The target is a VapC family toxin from a Mesorhizobium type II toxin-antitoxin system.

Target sequence: MFTDDVAVRRLKILVQQYVETRKKRHDVISTAKAGTAIREVMPSCPLSGKAFDDLIAACAIEHGLAVLFDNPGTSGTEI

Starting antibody Fv, numbered sequentially along each chain: VH: QVQLQESGPGLVKPSETLSLTCTVSGFPVSDYNLHWVRQAPGKGLEWLGVITDSRETDYNTPFTSRLTISVDTSKNQFSLKLSSVTAADTAVYYCARQLLVAFDHWGQGTLVTVSS VL: EIVLTQSPDFQSVTPKEKVTITCRASQSVEDSLHWYQQKPDQSPKLLIKHAETLESGIPSRFSGSGSGTDFTLTINSLEAEDAATYYCQQFTSKILTFGQGTKLEIK

The two are predicted to dock like this:
Amino acid sequence: MFTDDVAVRRLKILVQQYVETRKKRHDVISTAKAGTAIREVMPSCPLSGKAFDDLIAACAIEHGLAVLFDNPGTSGTEI
Amino acid sequence: QVQLQESGPGLVKPSETLSLTCTVSGFPVSDYNLHWVRQAPGKGLEWLGVITDSRETDYNTPFTSRLTISVDTSKNQFSLKLSSVTAADTAVYYCARQLLVAFDHWGQGTLVTVSS
Amino acid sequence: EIVLTQSPDFQSVTPKEKVTITCRASQSVEDSLHWYQQKPDQSPKLLIKHAETLESGIPSRFSGSGSGTDFTLTINSLEAEDAATYYCQQFTSKILTFGQGTKLEIK
Repeated sequence: MFTDDVAVRRLKILVQQYVETRKKRHDVISTAKAGTAIREVMPSCPLSGKAFDDLIAACAIEHGLAVLFDNPGTSGTEI
Repeated sequence: QVQLQESGPGLVKPSETLSLTCTVSGFPVSDYNLHWVRQAPGKGLEWLGVITDSRETDYNTPFTSRLTISVDTSKNQFSLKLSSVTAADTAVYYCARQLLVAFDHWGQGTLVTVSS
Repeated sequence: EIVLTQSPDFQSVTPKEKVTITCRASQSVEDSLHWYQQKPDQSPKLLIKHAETLESGIPSRFSGSGSGTDFTLTINSLEAEDAATYYCQQFTSKILTFGQGTKLEIK
């Protein structure tokens, strides 16, 4: 079993599902709230900090959604 | 403990507005997407709409002109208003919390009867 | 709109039997297909999420399978308390929908 690769692929699917339940209108993705919801489903989340925020942002941008970077461990990162 | 509880009048007259409140505990109402679902007597589940954790709303197509969902973060509540009701709106109304793509917690449901 | 069609609409079952309920989506929902149990006069309860993942506290006799358009809920060795109506639900980027329900009654 591919532990790290499998866990990251599952995380990408969960992130995509989180983002895809929101309309492509004026909805905003909070990285802190996304983290809370995803970790409730996947307690051993393989990414954190900037790597996690980057995954959320990439998915949100692909779906035309704005992102709020409010995860405490990632302040000061420009986009 | 995550809990949701519906409240509001059990009887509403035709043409009036049905108004329900869901009181939430165990989590902030602002942190999750929150839904209303109803079930007419002897029938299946019907999704009504959602209010997201960014205050965006989306309503099932038949209800777009009559339904309003709102949130009151200070009371940890969210609400449903359905205008111009008829007997077809008689149902048990549930509030539910979305975790990712499923509803992991539901209220007990409240029966609303539309009758003269 | 994605339509979910369950089969059968109802079934009379005997305890200890294996019971299979299907849900067919009108277009692919990938693994975003979820199952709920609703006992008489109760609210729905989440059983299975993401087609095959058992919700915490749900007995292991319940299992789910499928992806894309064809999904199955299985109860291995039915118990009397499993008499209920079962609903599938999908949630993709489109409007959320439920299947019409499958009612199980004890024979």

All structures and binding outcomes here are computational predictions, and none has been measured.

## Candidate 1: heavy D58W/light F91L

Problem: Heavy D58 in CDR-H2 grazes target K23, and light F91 in CDR-L3 rests on target T21. What happens with tryptophan and leucine in their places?

Solution: The candidate is predicted to bind far more weakly, with no reliable pose. Lost charge, added bulk or reduced packing could each be responsible.

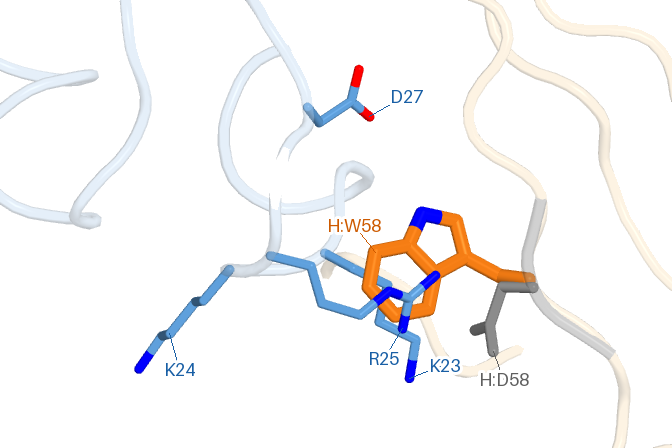
Heavy D58W overlaid on the parent's pose near target K23, K24, R25 and D27, with the old side chain gray, the new one orange and target residues blue. The close-ups each come from a single predicted structure, whose polar contacts are dashed; the text goes by what most predictions agree on, which may be fewer bonds.

## Candidate 2: heavy R97D

Problem: Heavy R97 in CDR-H3 forms a salt bridge with target E40. What does reversing its charge do?

Solution: Predicted binding is much weaker, and no convincing complex forms. Aspartate probably turns attraction to target E40 into repulsion, with heavy D104 already close by.

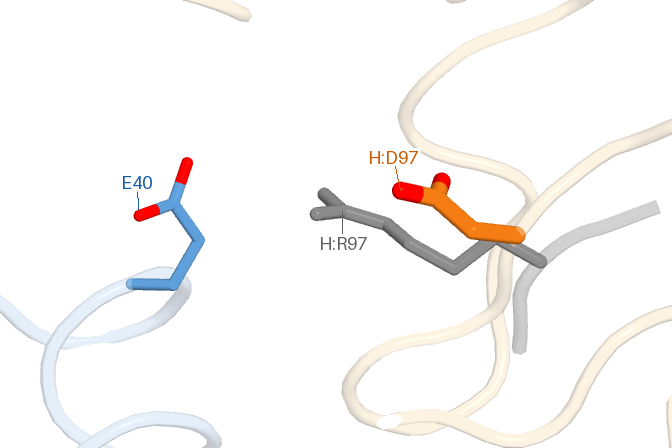
Heavy R97D beside target E40.

## Candidate 3: heavy V101D/light T92Y

Problem: Heavy V101 in CDR-H3 lies against target Q17 and T21, while light T92 in CDR-L3 makes no consistent contact. How do aspartate and tyrosine compare?

Solution: This pair is predicted to bind more tightly and becomes the parent sequence. Heavy D101 still touches target T21, and the backbones of light Y92 and K94 hydrogen-bond to target K24 and R25. Heavy L100 reaches target A37, though heavy T52 and S54 lose their hydrogen bonds. The new CDR-L3 contacts may help, but neither mutation can be credited alone.

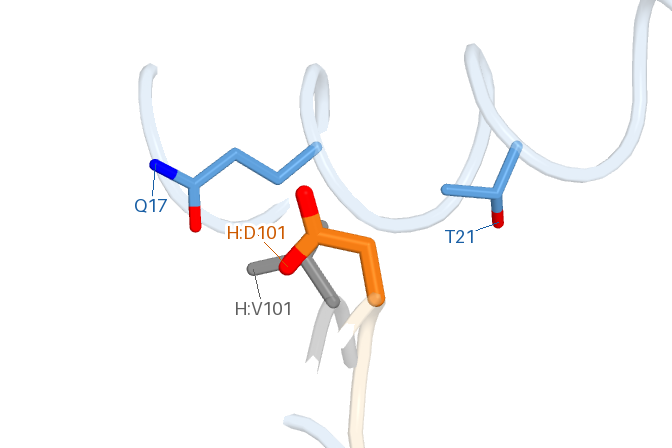
Heavy V101D with target Q17 and T21.

## Candidate 4: heavy T52Q

Problem: Heavy T52 in CDR-H2 now only brushes target R25 and D27. How does the longer glutamine fare?

Solution: It is predicted to bind far more weakly, without a dependable pose. Such light contacts do not explain so large a loss.

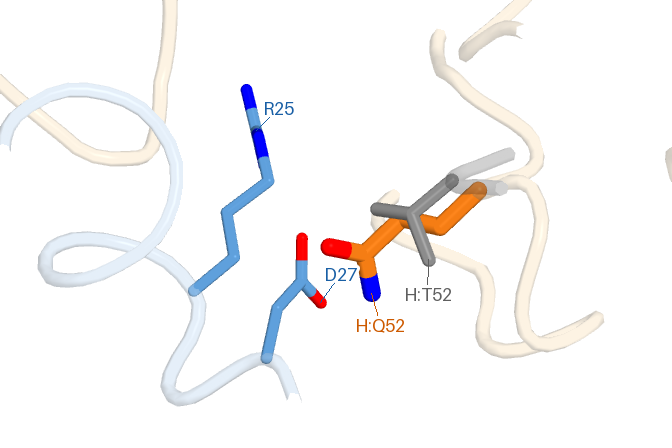
Heavy T52Q near target R25 and D27.

## Candidate 5: light S93R

Problem: Light S93 in CDR-L3 makes glancing contact with target K24. What if it becomes arginine?

Solution: Much weaker binding is predicted, and the pose is uncertain. A long, positive side chain may be repelled by target K24 and its basic neighbors.

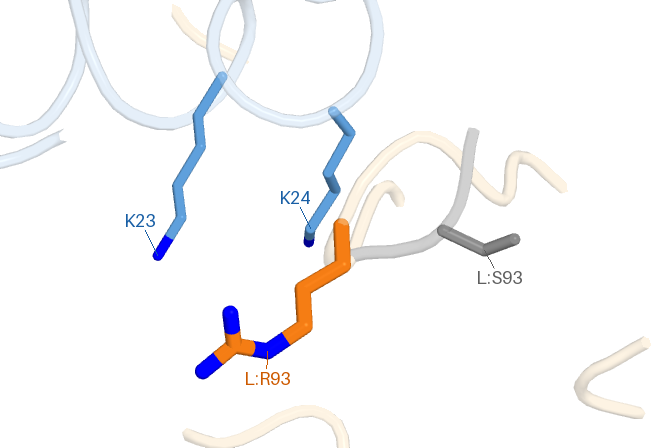
Light S93R overlaid on the parent's pose near target K23 and K24.

## Candidate 6: heavy L99F

Problem: Heavy L99 in CDR-H3 nestles against A37, E40 and V41 on a target helix. What does phenylalanine do here?

Solution: The candidate is predicted to bind far more weakly and cannot be placed with confidence. Both residues are hydrophobic, so the ring's size or shape is the likely obstacle.

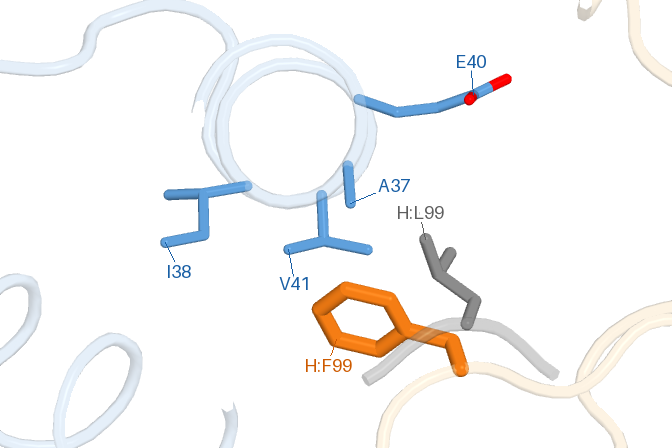
Heavy L99F with target A37, I38, E40 and V41.

## Candidate 7: light F91W

Problem: Light F91 sits against target T21. What is the effect of a larger aromatic?

Solution: Predicted binding falls sharply, leaving no trustworthy pose. Tryptophan may be too large for the space beside this helix.

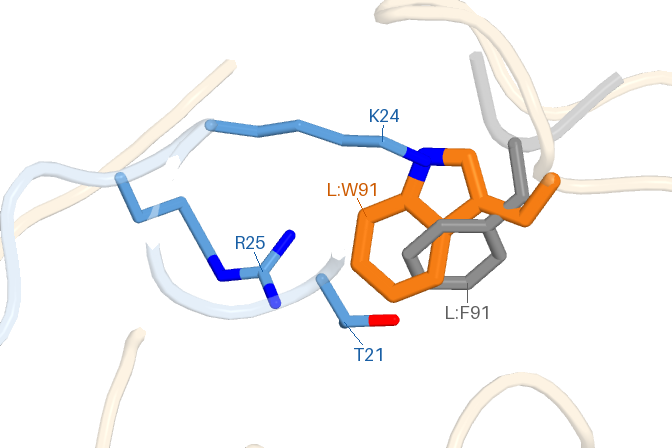
Light F91W near target T21, K24 and R25.

## Candidate 8: heavy Y32D/R97K

Problem: Heavy Y32 in CDR-H1 hydrogen-bonds to target E40, the salt-bridge partner of heavy R97. What follows when they become aspartate and lysine?

Solution: The pair is predicted to bind much more weakly, with no settled pose. Lysine keeps the charge but changes the geometry, and aspartate may repel target E40. Either could be at fault.

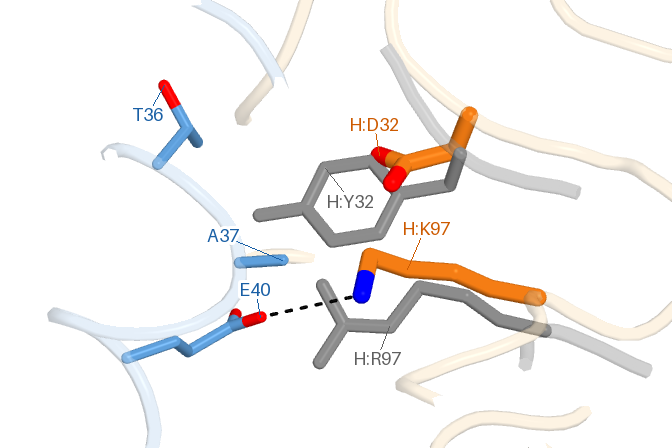
Heavy Y32D/R97K with target T36, A37 and E40.

## Candidate 9: light Y92G

Problem: Light Y92 hydrogen-bonds to target K24 through its backbone. Does removing the side chain matter?

Solution: Yes, glycine is predicted to bind far more weakly, and no clear pose emerges. Its flexibility may loosen the loop that positions this backbone bond.

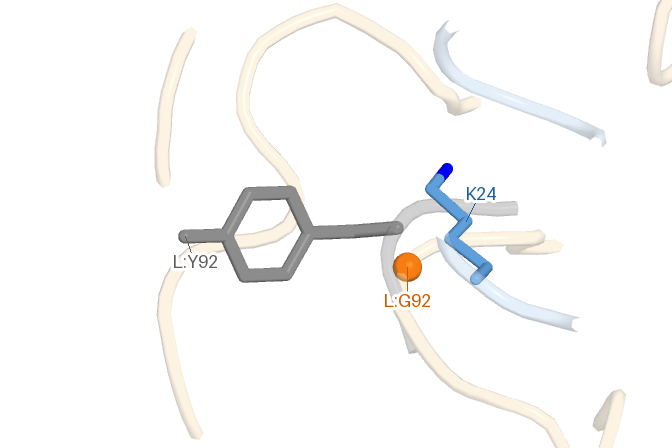
Light Y92G beside target K24.

## Candidate 10: light H50T

Problem: Light H50 in CDR-L2 leans on target Q17. How does threonine compare?

Solution: Modelled binding is far weaker and the pose unreliable. The shorter, branched side chain probably cannot reproduce the ring's contact.

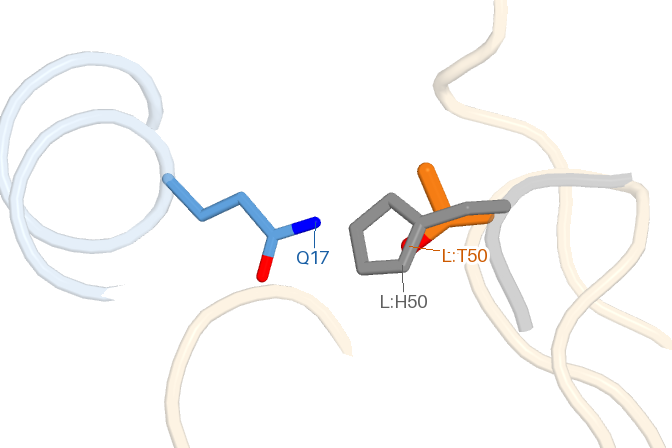
Light H50T beside target Q17.

## Candidate 11: heavy D58Y/L99R

Problem: Heavy D58 now forms a salt bridge with target R25, and heavy L99 contacts target A37, E40 and V41. What do tyrosine and arginine bring?

Solution: This candidate is predicted to bind much more weakly, with no credible pose. Losing the salt bridge and pressing a charge against hydrophobic residues are both plausible causes.

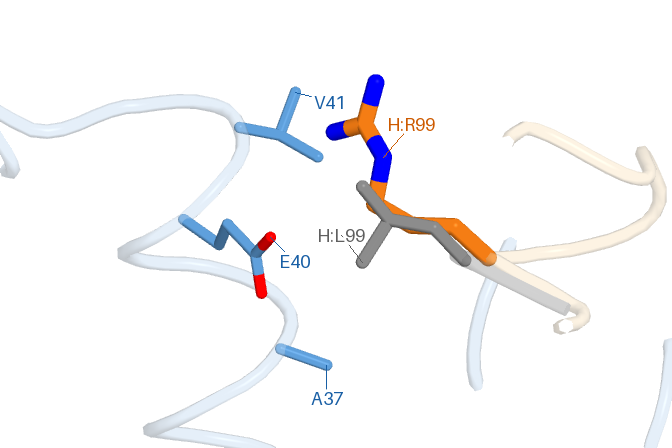
Heavy L99R overlaid on the parent's pose near target A37, E40 and V41.

## Candidate 12: heavy N33F

Problem: Heavy N33 in CDR-H1 hydrogen-bonds to target R22. What happens when a nonpolar ring replaces it?

Solution: The candidate is predicted to bind more tightly and is carried forward. Heavy F33 packs against target R22, and heavy T52 and S54 regain hydrogen bonds to target D27, while some contacts with target Y18, T21 and R25 disappear. Aromatic rings often pair well with arginine, which may outweigh the losses.

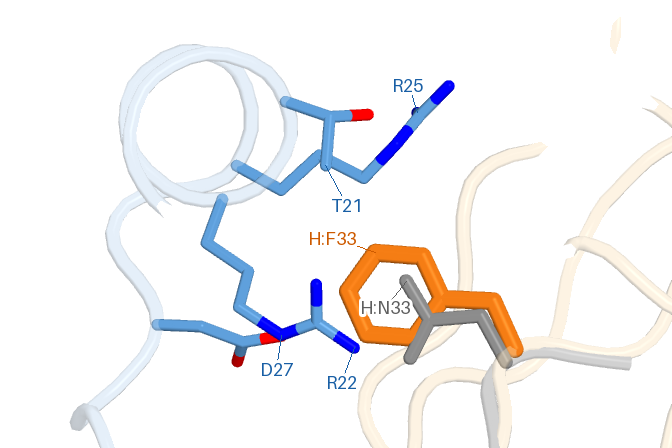
Heavy N33F with target T21, R22, R25 and D27.

## Candidate 13: heavy F33Y

Problem: Heavy F33 rests on target R22. What does adding a hydroxyl change?

Solution: Tighter binding is predicted, making this the parent sequence. Heavy Y33 keeps the arginine contact and also touches and hydrogen-bonds to target D27, while heavy T52 loses its bond there. Heavy L100 adds contacts with target R22 and I38. Tyrosine likely helps by serving two target residues at once.

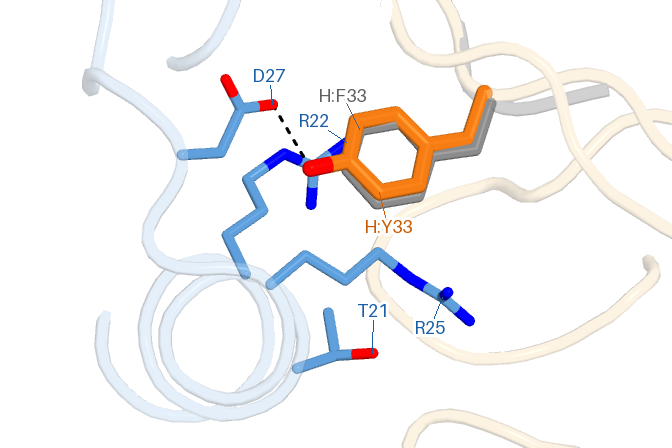
Heavy F33Y with target T21, R22, R25 and D27.

## Candidate 14: heavy D101R

Problem: Heavy D101 touches target T21 and has no salt bridge. How does this position respond to arginine?

Solution: The candidate is predicted to bind far more weakly, with an unresolved pose. The compact valine and aspartate both fit, so arginine may be too long, or its charge unwelcome.

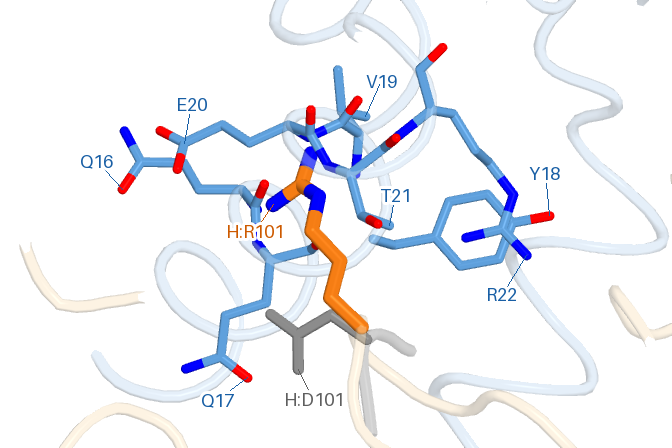
Heavy D101R overlaid on the parent's pose near target Q17, E20, T21 and R22.

## Candidate 15: heavy S54K

Problem: Heavy S54 in CDR-H2 hydrogen-bonds to target D27. What does a positive charge do here?

Solution: Predicted binding is about the same, so the parent sequence stays. Heavy K54 forms a salt bridge with target D27 and hydrogen-bonds to the backbone of target V28. Meanwhile, heavy D53 switches its salt bridge from target R22 to K33. The gains and losses may cancel.

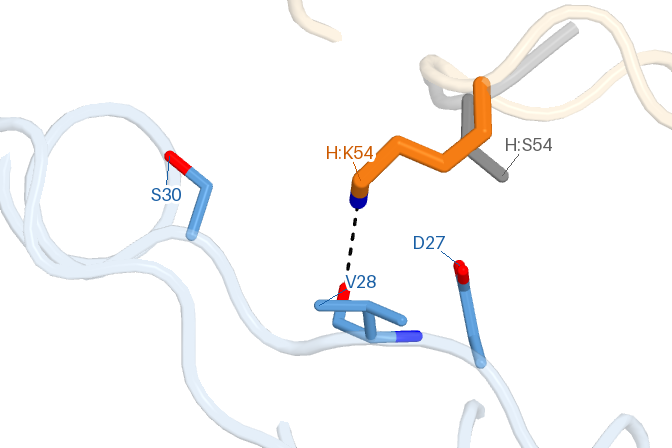
Heavy S54K with target D27, V28 and S30.

## Candidate 16: heavy D101N/light H50Y

Problem: Heavy D101 contacts target T21, and light H50 both touches and hydrogen-bonds to target Q17. How do asparagine and tyrosine fare?

Solution: The pair is predicted to bind more weakly and is not kept. Heavy N101 gains hydrogen bonds to target T21 and the Q17 backbone, but light Y50 keeps only the packing. Heavy L100 also loses contacts with target R22, A37 and I38. These losses may dominate, though neither mutation is tested alone.

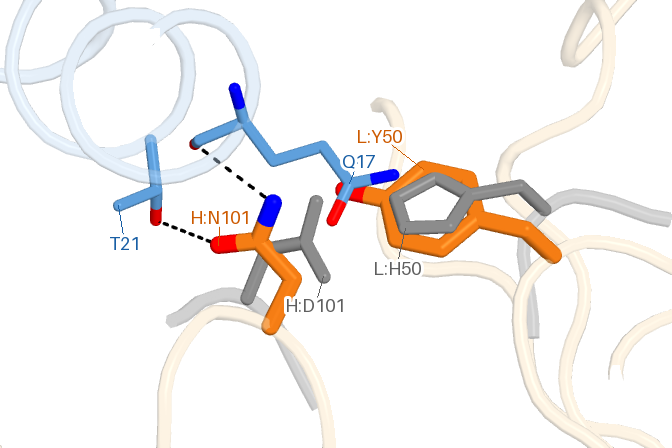
Heavy D101N/light H50Y with target Q17 and T21.

## What the predictions favor

Candidate 13 is the best overall. It carries heavy N33Y/V101D and light T92Y, and is predicted to bind far more tightly than the start, with a confidently modelled interface.

Final sequence: VH: QVQLQESGPGLVKPSETLSLTCTVSGFPVSDYYLHWVRQAPGKGLEWLGVITDSRETDYNTPFTSRLTISVDTSKNQFSLKLSSVTAADTAVYYCARQLLDAFDHWGQGTLVTVSS VL: EIVLTQSPDFQSVTPKEKVTITCRASQSVEDSLHWYQQKPDQSPKLLIKHAETLESGIPSRFSGSGSGTDFTLTINSLEAEDAATYYCQQFYSKILTFGQGTKLEIK

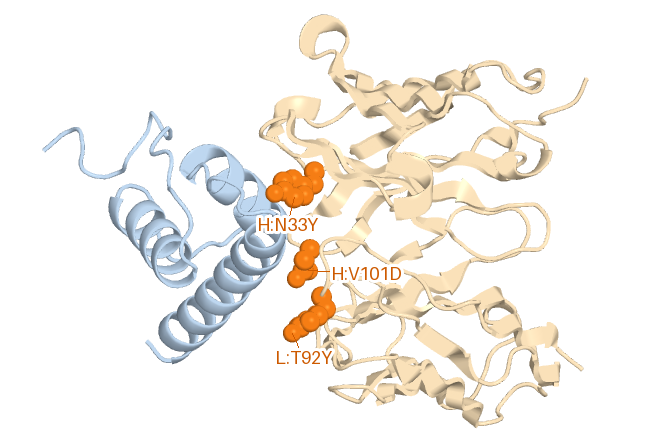
The final complex, with the target pale blue, the binder pale orange and side chains that differ from the start as orange spheres.

The predictions favor a hydrophobic center, with heavy L99 and L100 against target L14, Y18, A37, I38 and V41. Around it, heavy Y32 and R97 pair with target E40, heavy D58 with target R25, and light H50 with target Q17. Heavy position 33 prefers an aromatic, especially tyrosine, spanning target R22 and D27. Compact heavy D101 on target T21 is favored together with light Y92, whose loop offers backbone bonds to target K24 and R25.

They disfavor extra bulk at heavy 52 and 99 or light 91, arginine at heavy 101 or light 93, further acids near target E40, glycine at light 92 and threonine at light 50. Heavy 54 accepts either serine or lysine as a partner for target D27, so an added salt bridge alone need not improve predicted binding.